The target is a bacterial stress-response A/B barrel domain-containing protein.

Target sequence: MAETDEIVHVVLVEWAEGAPADASEQASRLSTEHLTGIDGVLSVSSGESVSPEQLEARFDWMLVVRFRDAAARDGYLPHPSHQPVATYLGDASARVVVFDVAA

Starting nanobody, numbered sequentially along the chain: QVQLVESGGGSVQAGGSLRLSCVASGDISNIEGMGWFRQAPGKEREGVAALNTLLGATYYADSVKGRFTVSLDNAKNTVYLQMNSLKPEDTALYYCAAKEGFLTRKTFTPENWYWGQGTQVTVSA

The predicted pose of the binder on its target:
């Protein structure tokens, strides 16, 4: 069987000093609202760390989007429905890391 | 060392369209923004359109919003500027630019970019 590699797309965000106090809540709401309907998106999960280890490296919030395959991930990045989320994160973030893995 | 090579400039009549391309190469691992600035004779270099390469957020000068579209092909490390409904006021030397810092609306200023050599766009009435 030809392998269909799902893509797990992880975004880690540190909020900027001037970001809204509820930035994580707003970012999660926007992500669920705008990203879930994009073709090839299998799931959208986001939130603040619940880890007791305190190893977040100052990141405040995480978004995880699972994609059917790399083509779906590639179509997601320029997709118009992605822009409200991308713009919000661009305006509110001090630092962002993006990491994709094949699953 | 970041190298930026523009193409696609030229002359066009008002109302026309042009598409600029810019290929980035070299040590581009820390490039987090790509886009376009322009400089008309006797004016300061100004931001036209740029894209945050991590998030896909796009930023436009008010004067080009709705007419110009910036896009990125990550596989080719190529940023494009589609320019529609061109006006004589768009005549300028257009510079491809790449930024090592995180790109926000507030950091879309001329500081801290690598620059291409520029490509001339001339729009005649």
């Amino acid at each position: 069987m030809a392998e269909t590699d799902e893509i797990v797309h992880v975004v880690l965000v540190e909020w900027a000093e001037g970001a809204p106090a509820d930035a994580s809540e707003q970012a999660s709401r926007l992500s669920t609202e705008h990203l879930t309907g994009i073709d090839g998106v299998l799931s959208v999960s986001s939130g603040e760390s619940v880890s007791p280890e305190q190893l977040e490296a100052r990141f405040d919030w995480m978004l995880v989007v699972r994609f059917r395959d790399a083509a779906a991930r590639d179509g997601y990045l320029p997709h118009p429905s992605h822009q409200p989320v991308a713009t919000y994160l661009g305006d509110a973030s001090a630092r962002v890391v993006v990491f994709d893995v094949a699953a | 060392q970041v190298q930026l090579v523009e193409s696609g400039g030229g002359s066009v009549q008002a109302g026309g369209s042009l598409r600029l391309s810019c290929v980035a190469s070299g040590d581009i691992s820390n490039i987090e923004g790509m886009g376009w600035f322009r400089q008309a004779p006797g004016k300061e270099r100004e931001g036209v359109a740029a894209l945050n390469t991590l998030l896909g957020a796009t930023y436009y000068a008010d004067s080009v919003k709705g007419r110009f579209t910036v896009s990125l092909d990550n596989a080719k490390n190529t940023v494009y500027l589609q320019m529609n409904s061109l006006k004589p006021e768009d005549t300028a030397l257009y510079y491809c630019a790449a930024k090592e810092g995180f790109l926000t609306r507030k950091t879309f200023t001329p500081e801290n970019w690598y620059w291409g050599q520029g490509t001339q766009v001339t729009v005649s009435a």

Every structure and binding effect here is computed; none has been measured.

Round 1. The nanobody's L54, in CDR2, grazes target strand residues V96 and V98, while its F102, in CDR3, rests on S93 and V96. Would L54->N with F102->A give a better binder than the starting design?

Prediction: No, a far worse one. The model finds no reliable bound arrangement. Both mutations remove hydrophobic surface near V96, a plausible cause, though their effects cannot be separated.

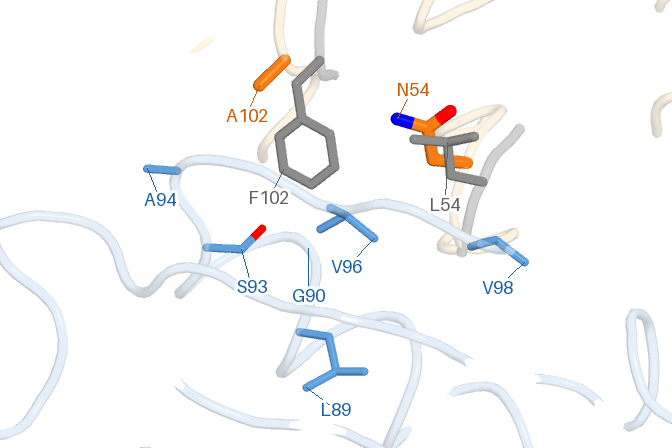
F102->A and L54->N near target S93, V96 and V98, with old side chains gray, new ones orange and target residues blue. Each close-up shows one of several predicted models, with close polar atoms joined by dashes; the text follows the consensus of the predictions, so the two can differ.

Round 2. In CDR2, T58 hydrogen-bonds to the target's helical Q83, and CDR3's F102 lies against S93 and V96. Does binding get better or worse with T58->S and F102->Y?

Prediction: Worse, most likely. The complex becomes uncertain. Serine keeps threonine's hydroxyl but loses a methyl, and tyrosine brings a polar group to a largely greasy contact. Either could be responsible.

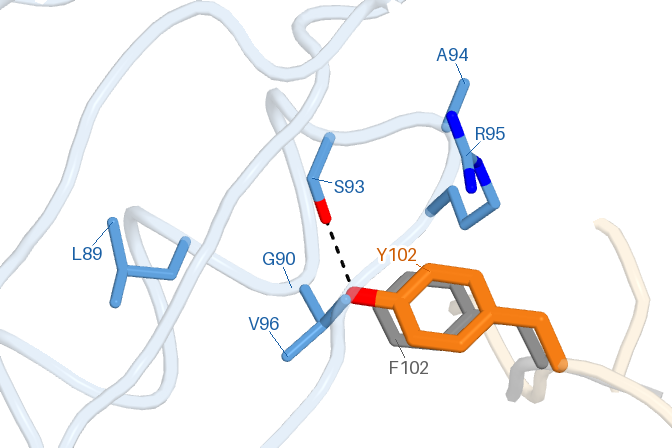
F102->Y beside target S93, A94 and V96.

Round 3. The nanobody's A57, in CDR2, sits against A86 on a target helix. Does A57->W leave binding intact?

Prediction: No, it impairs binding severely. No convincing pose emerges. Two alanines in contact suggest a close approach, with little room for tryptophan's rings.

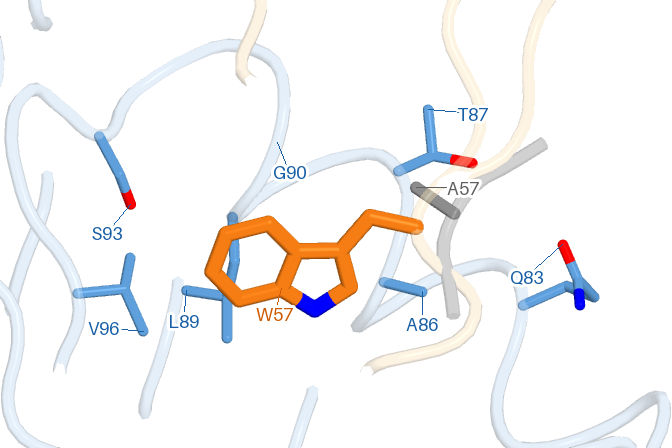
A57->W among target Q83, A86 and T87.

Round 4. The nanobody's T58 bonds to target Q83, and its F102 covers S93 and V96. Is a variant with T58->L and F102->L at least as good as the starting design?

Prediction: Yes, it surpasses it and becomes the current lead. L58 hydrogen-bonds to Q83 through its backbone and also packs against it. L102 keeps the old contacts and adds A94, while nearby T104 settles onto target G90. The leucines may fit these surfaces more snugly, but neither earns the credit alone.

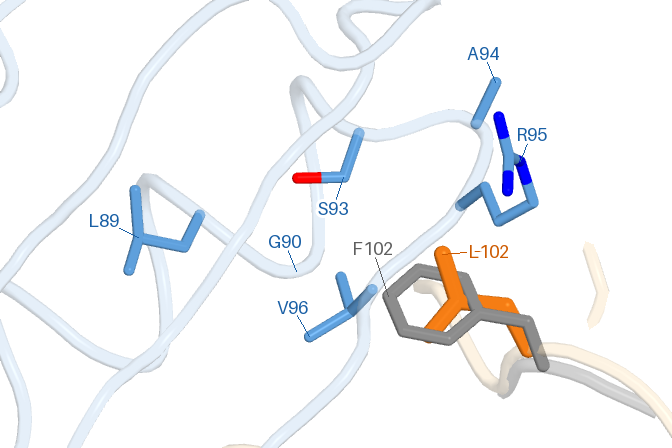
F102->L next to target S93, A94 and V96.

Round 5. In CDR3, T104 touches target G90, and R105 lies against D91, forming a salt bridge. Would T104->Y with R105->N improve on the current lead?

Prediction: No, this binder is far worse. It cannot be placed on the target with confidence. Neutral asparagine cannot make the salt bridge, and tyrosine may crowd the helix at G90, so there are two suspects.

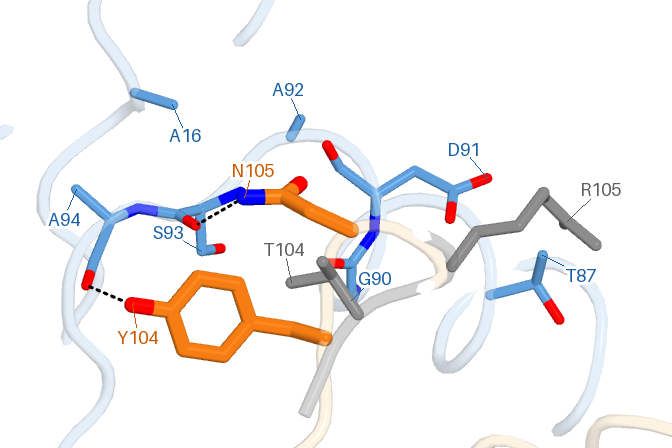
T104->Y and R105->N near target G90, D91 and S93.

Round 6. The nanobody's A57 meets target A86, and its L102 spans S93, A94 and V96. Which way does binding move with A57->N and L102->S?

Prediction: Most likely much worse. No dependable complex forms. Asparagine may be too large and polar for the space at A86, and serine gives up leucine's hydrophobic contact. Their shares of the damage are unknown.

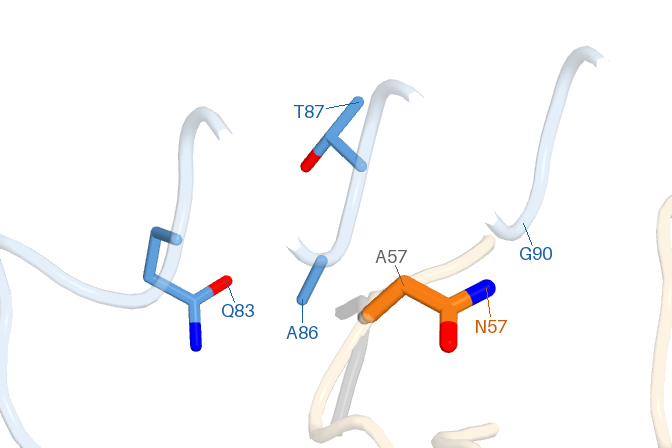
A57->N facing target A86 and T87.

Round 7. In the current lead, CDR2's L54 leans on target V96. Does binding survive L54->F?

Prediction: No, it suffers badly. The model no longer settles on a pose. Phenylalanine is hydrophobic too, so the likely problem is shape: a rigid ring may not fit where leucine does.

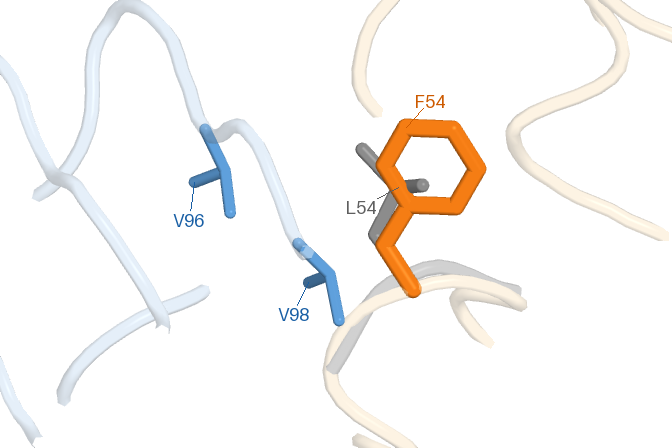
L54->F beside target V96 and V98.

Round 8. Again the nanobody's A57 touches target A86, and its L102 contacts S93, A94 and V96. Does A57->V with L102->Y clear the bar set by the current lead?

Prediction: No, it falls far short. The bound arrangement is unreliable. Valine may crowd the helix, and tyrosine at 102 has now appeared in two losing variants, though never by itself.

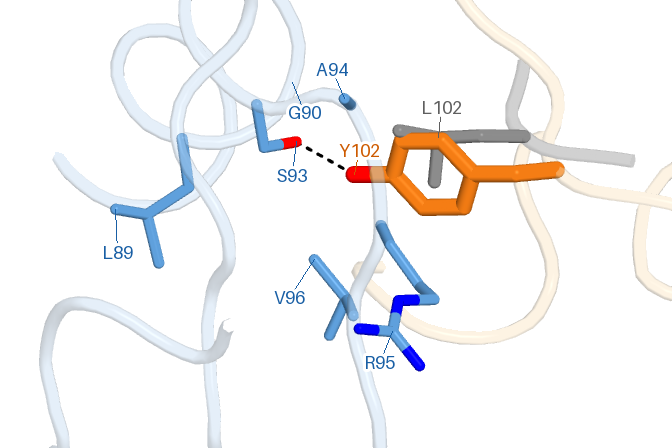
L102->Y near target S93, A94 and V96.

Round 9. CDR2's G56 has no side chain and hydrogen-bonds to target Q83 through its backbone. Would ordering G56->L get us a better binder?

Prediction: No, a worse one. L56 keeps the backbone bond and even reaches target L77, so the contacts do not explain the loss. Perhaps this extra touch is too little to repay giving up glycine's backbone freedom.

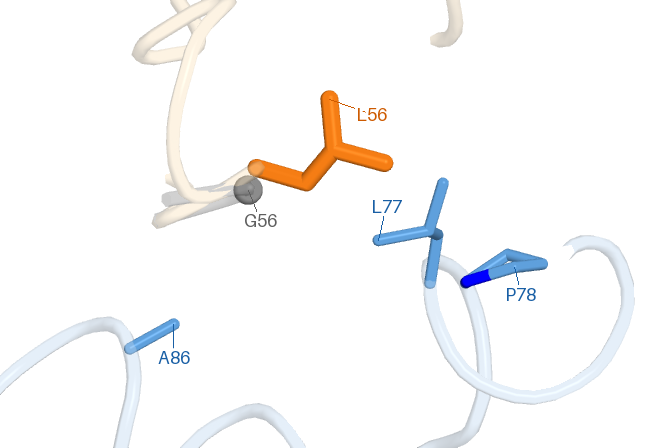
G56->L with target L77, P78 and A86.

Round 10. The nanobody's T104 rests on G90 in a target helix. Is binding better or worse with T104->I?

Prediction: Worse, most likely. I104 still touches G90, but over in CDR2, L54 loses its contact with target V96. The larger side chain may nudge the whole nanobody out of position.

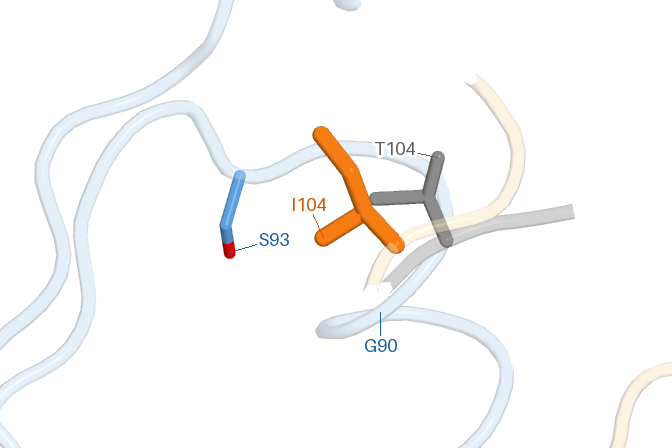
T104->I beside target G90 and S93.

Round 11. In the current lead, CDR2's Y59 hydrogen-bonds to target D91. Does Y59->L preserve binding?

Prediction: No, it weakens it. L59 makes no lasting contact with the target, and the nanobody's T104 comes away from G90. Leucine lacks both the reach and the hydroxyl that seem to suit tyrosine to this aspartate.

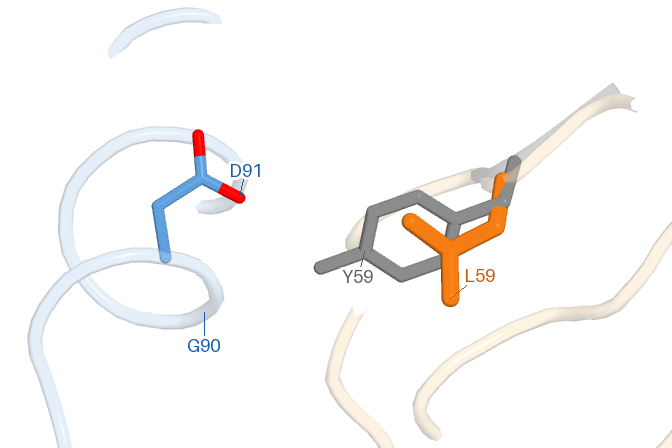
Y59->L near target G90 and D91.

Round 12. The nanobody's L55, in CDR2, nestles between target L89 on a helix and V96 on a strand. Is L55->Y at least a match for the current lead?

Prediction: No, it falls well short. No trustworthy pose remains. Tyrosine's ring may be too bulky for this hydrophobic nook, and its hydroxyl could be costly to bury.

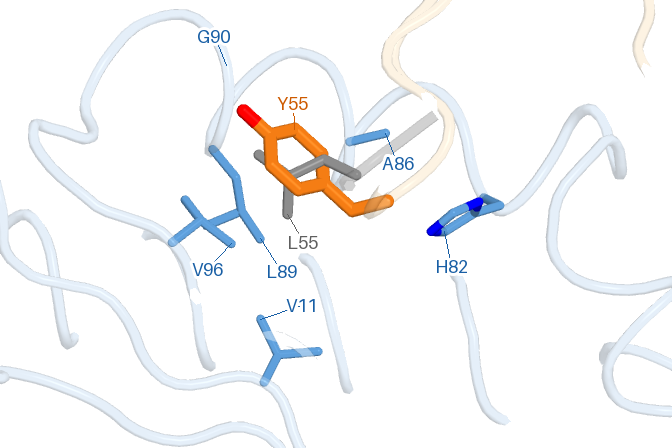
L55->Y among target V11, L89 and V96.

Round 13. Take the same nanobody L55, in contact with target L89 and V96. Would L55->F make a better binder?

Prediction: No, a far worse one. The pose is again uncertain. Since phenylalanine has no hydroxyl, the ring's size or shape is the likelier explanation for both results at 55.

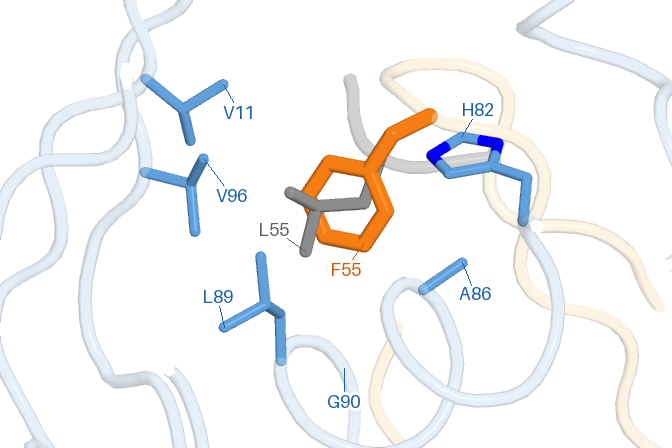
L55->F among target V11, L89 and V96.

Round 14. CDR3's L103 has no persistent contact with the target. Does binding rise or fall with L103->K?

Prediction: Most likely it falls sharply. The model cannot dock this variant convincingly, and direct contacts offer no explanation. Leucine may help hold CDR3 in shape, or a positive charge may be unwelcome here.

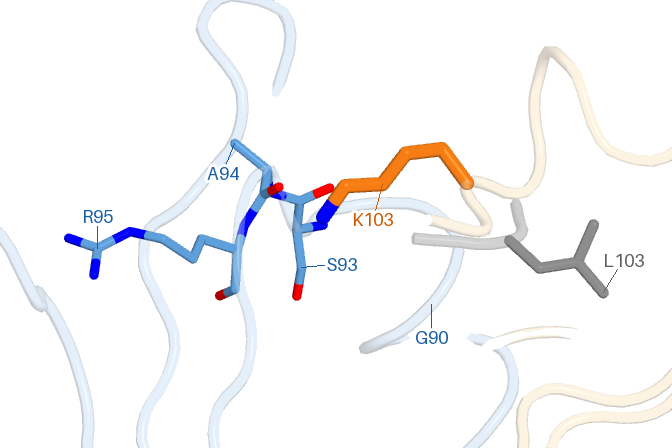
L103->K laid onto the earlier design's pose, near target G90, S93 and R95.

Round 15. The nanobody's G56 contributes a backbone hydrogen bond to target Q83. Does G56->Y leave binding intact?

Prediction: Yes, and it improves it, making this the current lead. Y56 keeps the bond and lies against both L77 and P78 of the target. Aromatic rings often pair well with proline, and reaching P78, which leucine did not, may be what makes a side chain worthwhile here.

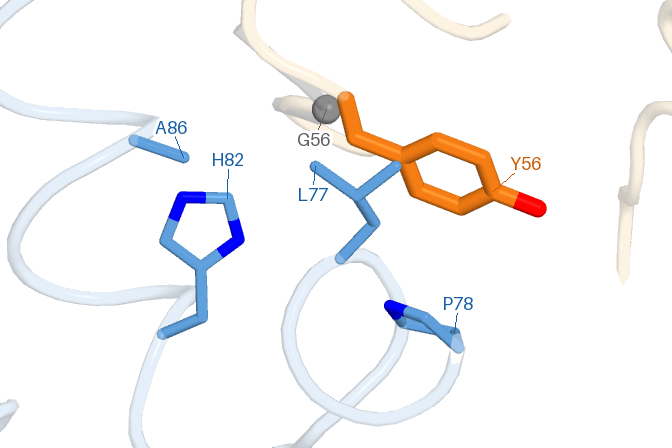
G56->Y with target L77, P78 and H82.

Round 16. In CDR2, Y56 covers target L77 and P78, L58 packs against Q83, and both bond to Q83 through their backbones. Does Y56->I with L58->Y hold up against the current lead?

Prediction: No, it falls far short. I56 retains L77 and its hydrogen bond but loses P78. Y58 still touches Q83 but loses its backbone bond. Either loss could matter, and the first fits the idea that position 56 benefits from reaching the proline.

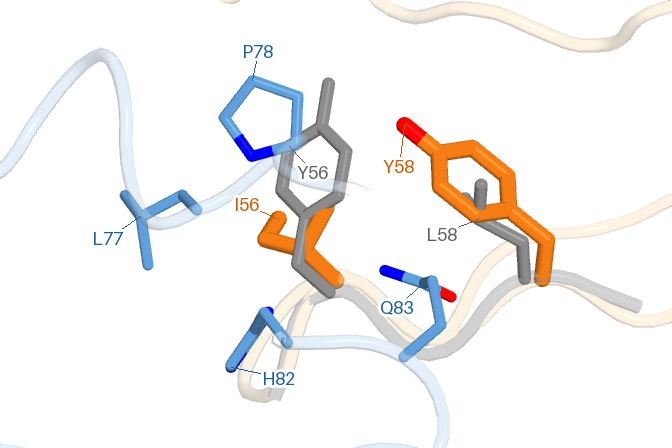
Y56->I and L58->Y near target L77, P78 and Q83.

Round 17. CDR3's T104 sits against target G90. Would T104->S give a better binder than we have now?

Prediction: Yes, a better one, and it becomes the current lead. S104 only brushes G90 and D91, so added contact is not the explanation. Given the loss with isoleucine, a smaller residue may simply let the surrounding interface seat more comfortably.

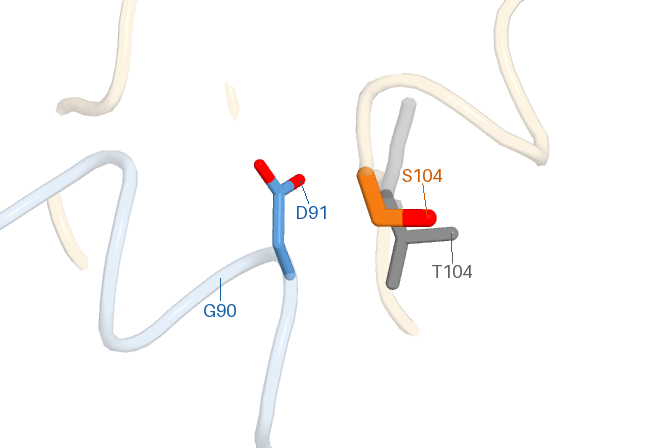
T104->S beside target G90 and D91.

Round 18. The nanobody's A57 now touches target A86 and T87, while its S104 skims G90 and D91. Does binding get better or worse with A57->T and S104->N?

Prediction: Much worse, most likely. T57 keeps its contacts and adds a hydrogen bond to the backbone of A86, and N104 lightly touches G90, D91 and S93. However, the nanobody's Y59 and the backbone of its R105 both lose their hydrogen bonds to D91. Extra bulk at either mutated site may push these partners apart.

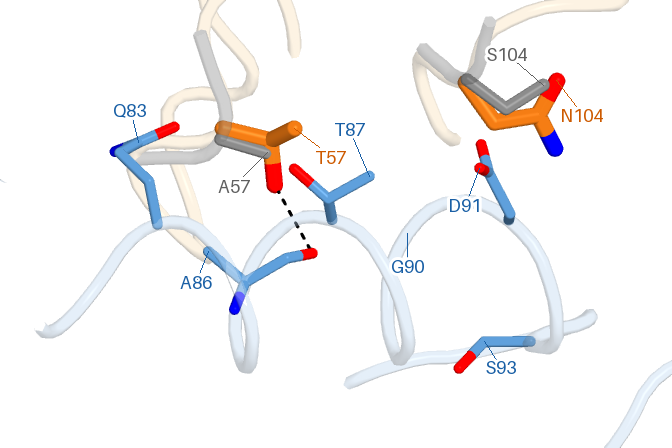
A57->T and S104->N near target A86, T87, G90 and D91.

Round 19. CDR2's Y56 lies on target L77 and P78 with a backbone bond to Q83, and CDR3's L103 just grazes G90. Does binding stay intact with Y56->D and L103->Y?

Prediction: No, it is badly impaired. No credible pose is found. Aspartate puts a charge where the ring met a nonpolar patch, and tyrosine at 103 may disturb CDR3. The blame cannot be divided.

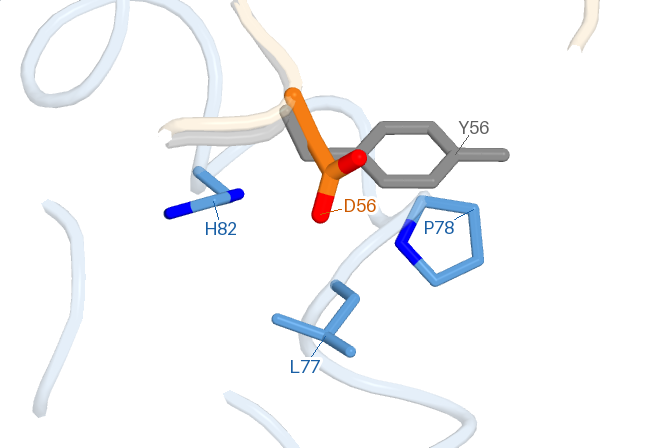
Y56->D near target L77, P78 and H82.

The best design is the lead from round 17, carrying G56->Y, T58->L, F102->L and T104->S. It is predicted to bind far better than the starting nanobody, with a confidently modelled interface.

Final sequence: QVQLVESGGGSVQAGGSLRLSCVASGDISNIEGMGWFRQAPGKEREGVAALNTLLYALYYADSVKGRFTVSLDNAKNTVYLQMNSLKPEDTALYYCAAKEGLLSRKTFTPENWYWGQGTQVTVSA

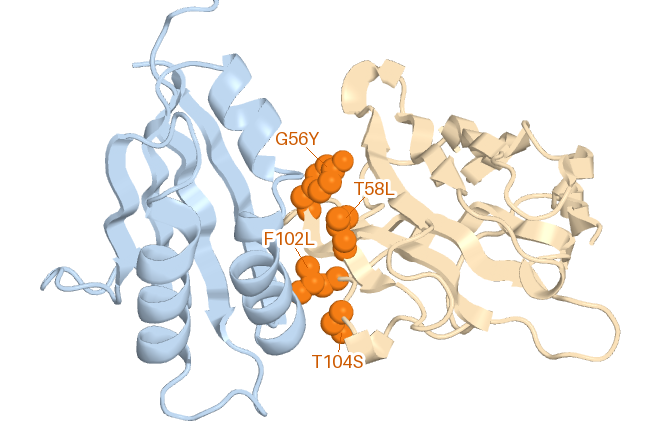
The whole final complex, with the target pale blue, the nanobody pale orange and side chains that differ from the start as orange spheres.

So what does this target want? The predictions favor leucines at nanobody positions 54, 55 and 102, gathered around target V96 and reaching L89 and S93. Aromatic replacements at 54 and 55 fare badly. Along the helix, they favor leucine at 58 against Q83, with backbone hydrogen bonds to that residue from 56 and 58. The leucines at 58 and 102 arrived together, so their individual worth is uncertain. Position 56 is where a ring pays off, with tyrosine covering target L77 and P78.

Target D91 calls for polar partners: a hydrogen bond from Y59, and a salt bridge and backbone bond from R105. The predictions also favor small residues close to the helix, with alanine at 57 facing A86 and T87 and serine at 104 beside G90. Avoid enlarging either, stripping D91 of its partners, or assuming that L103 is free to change because it makes so little contact.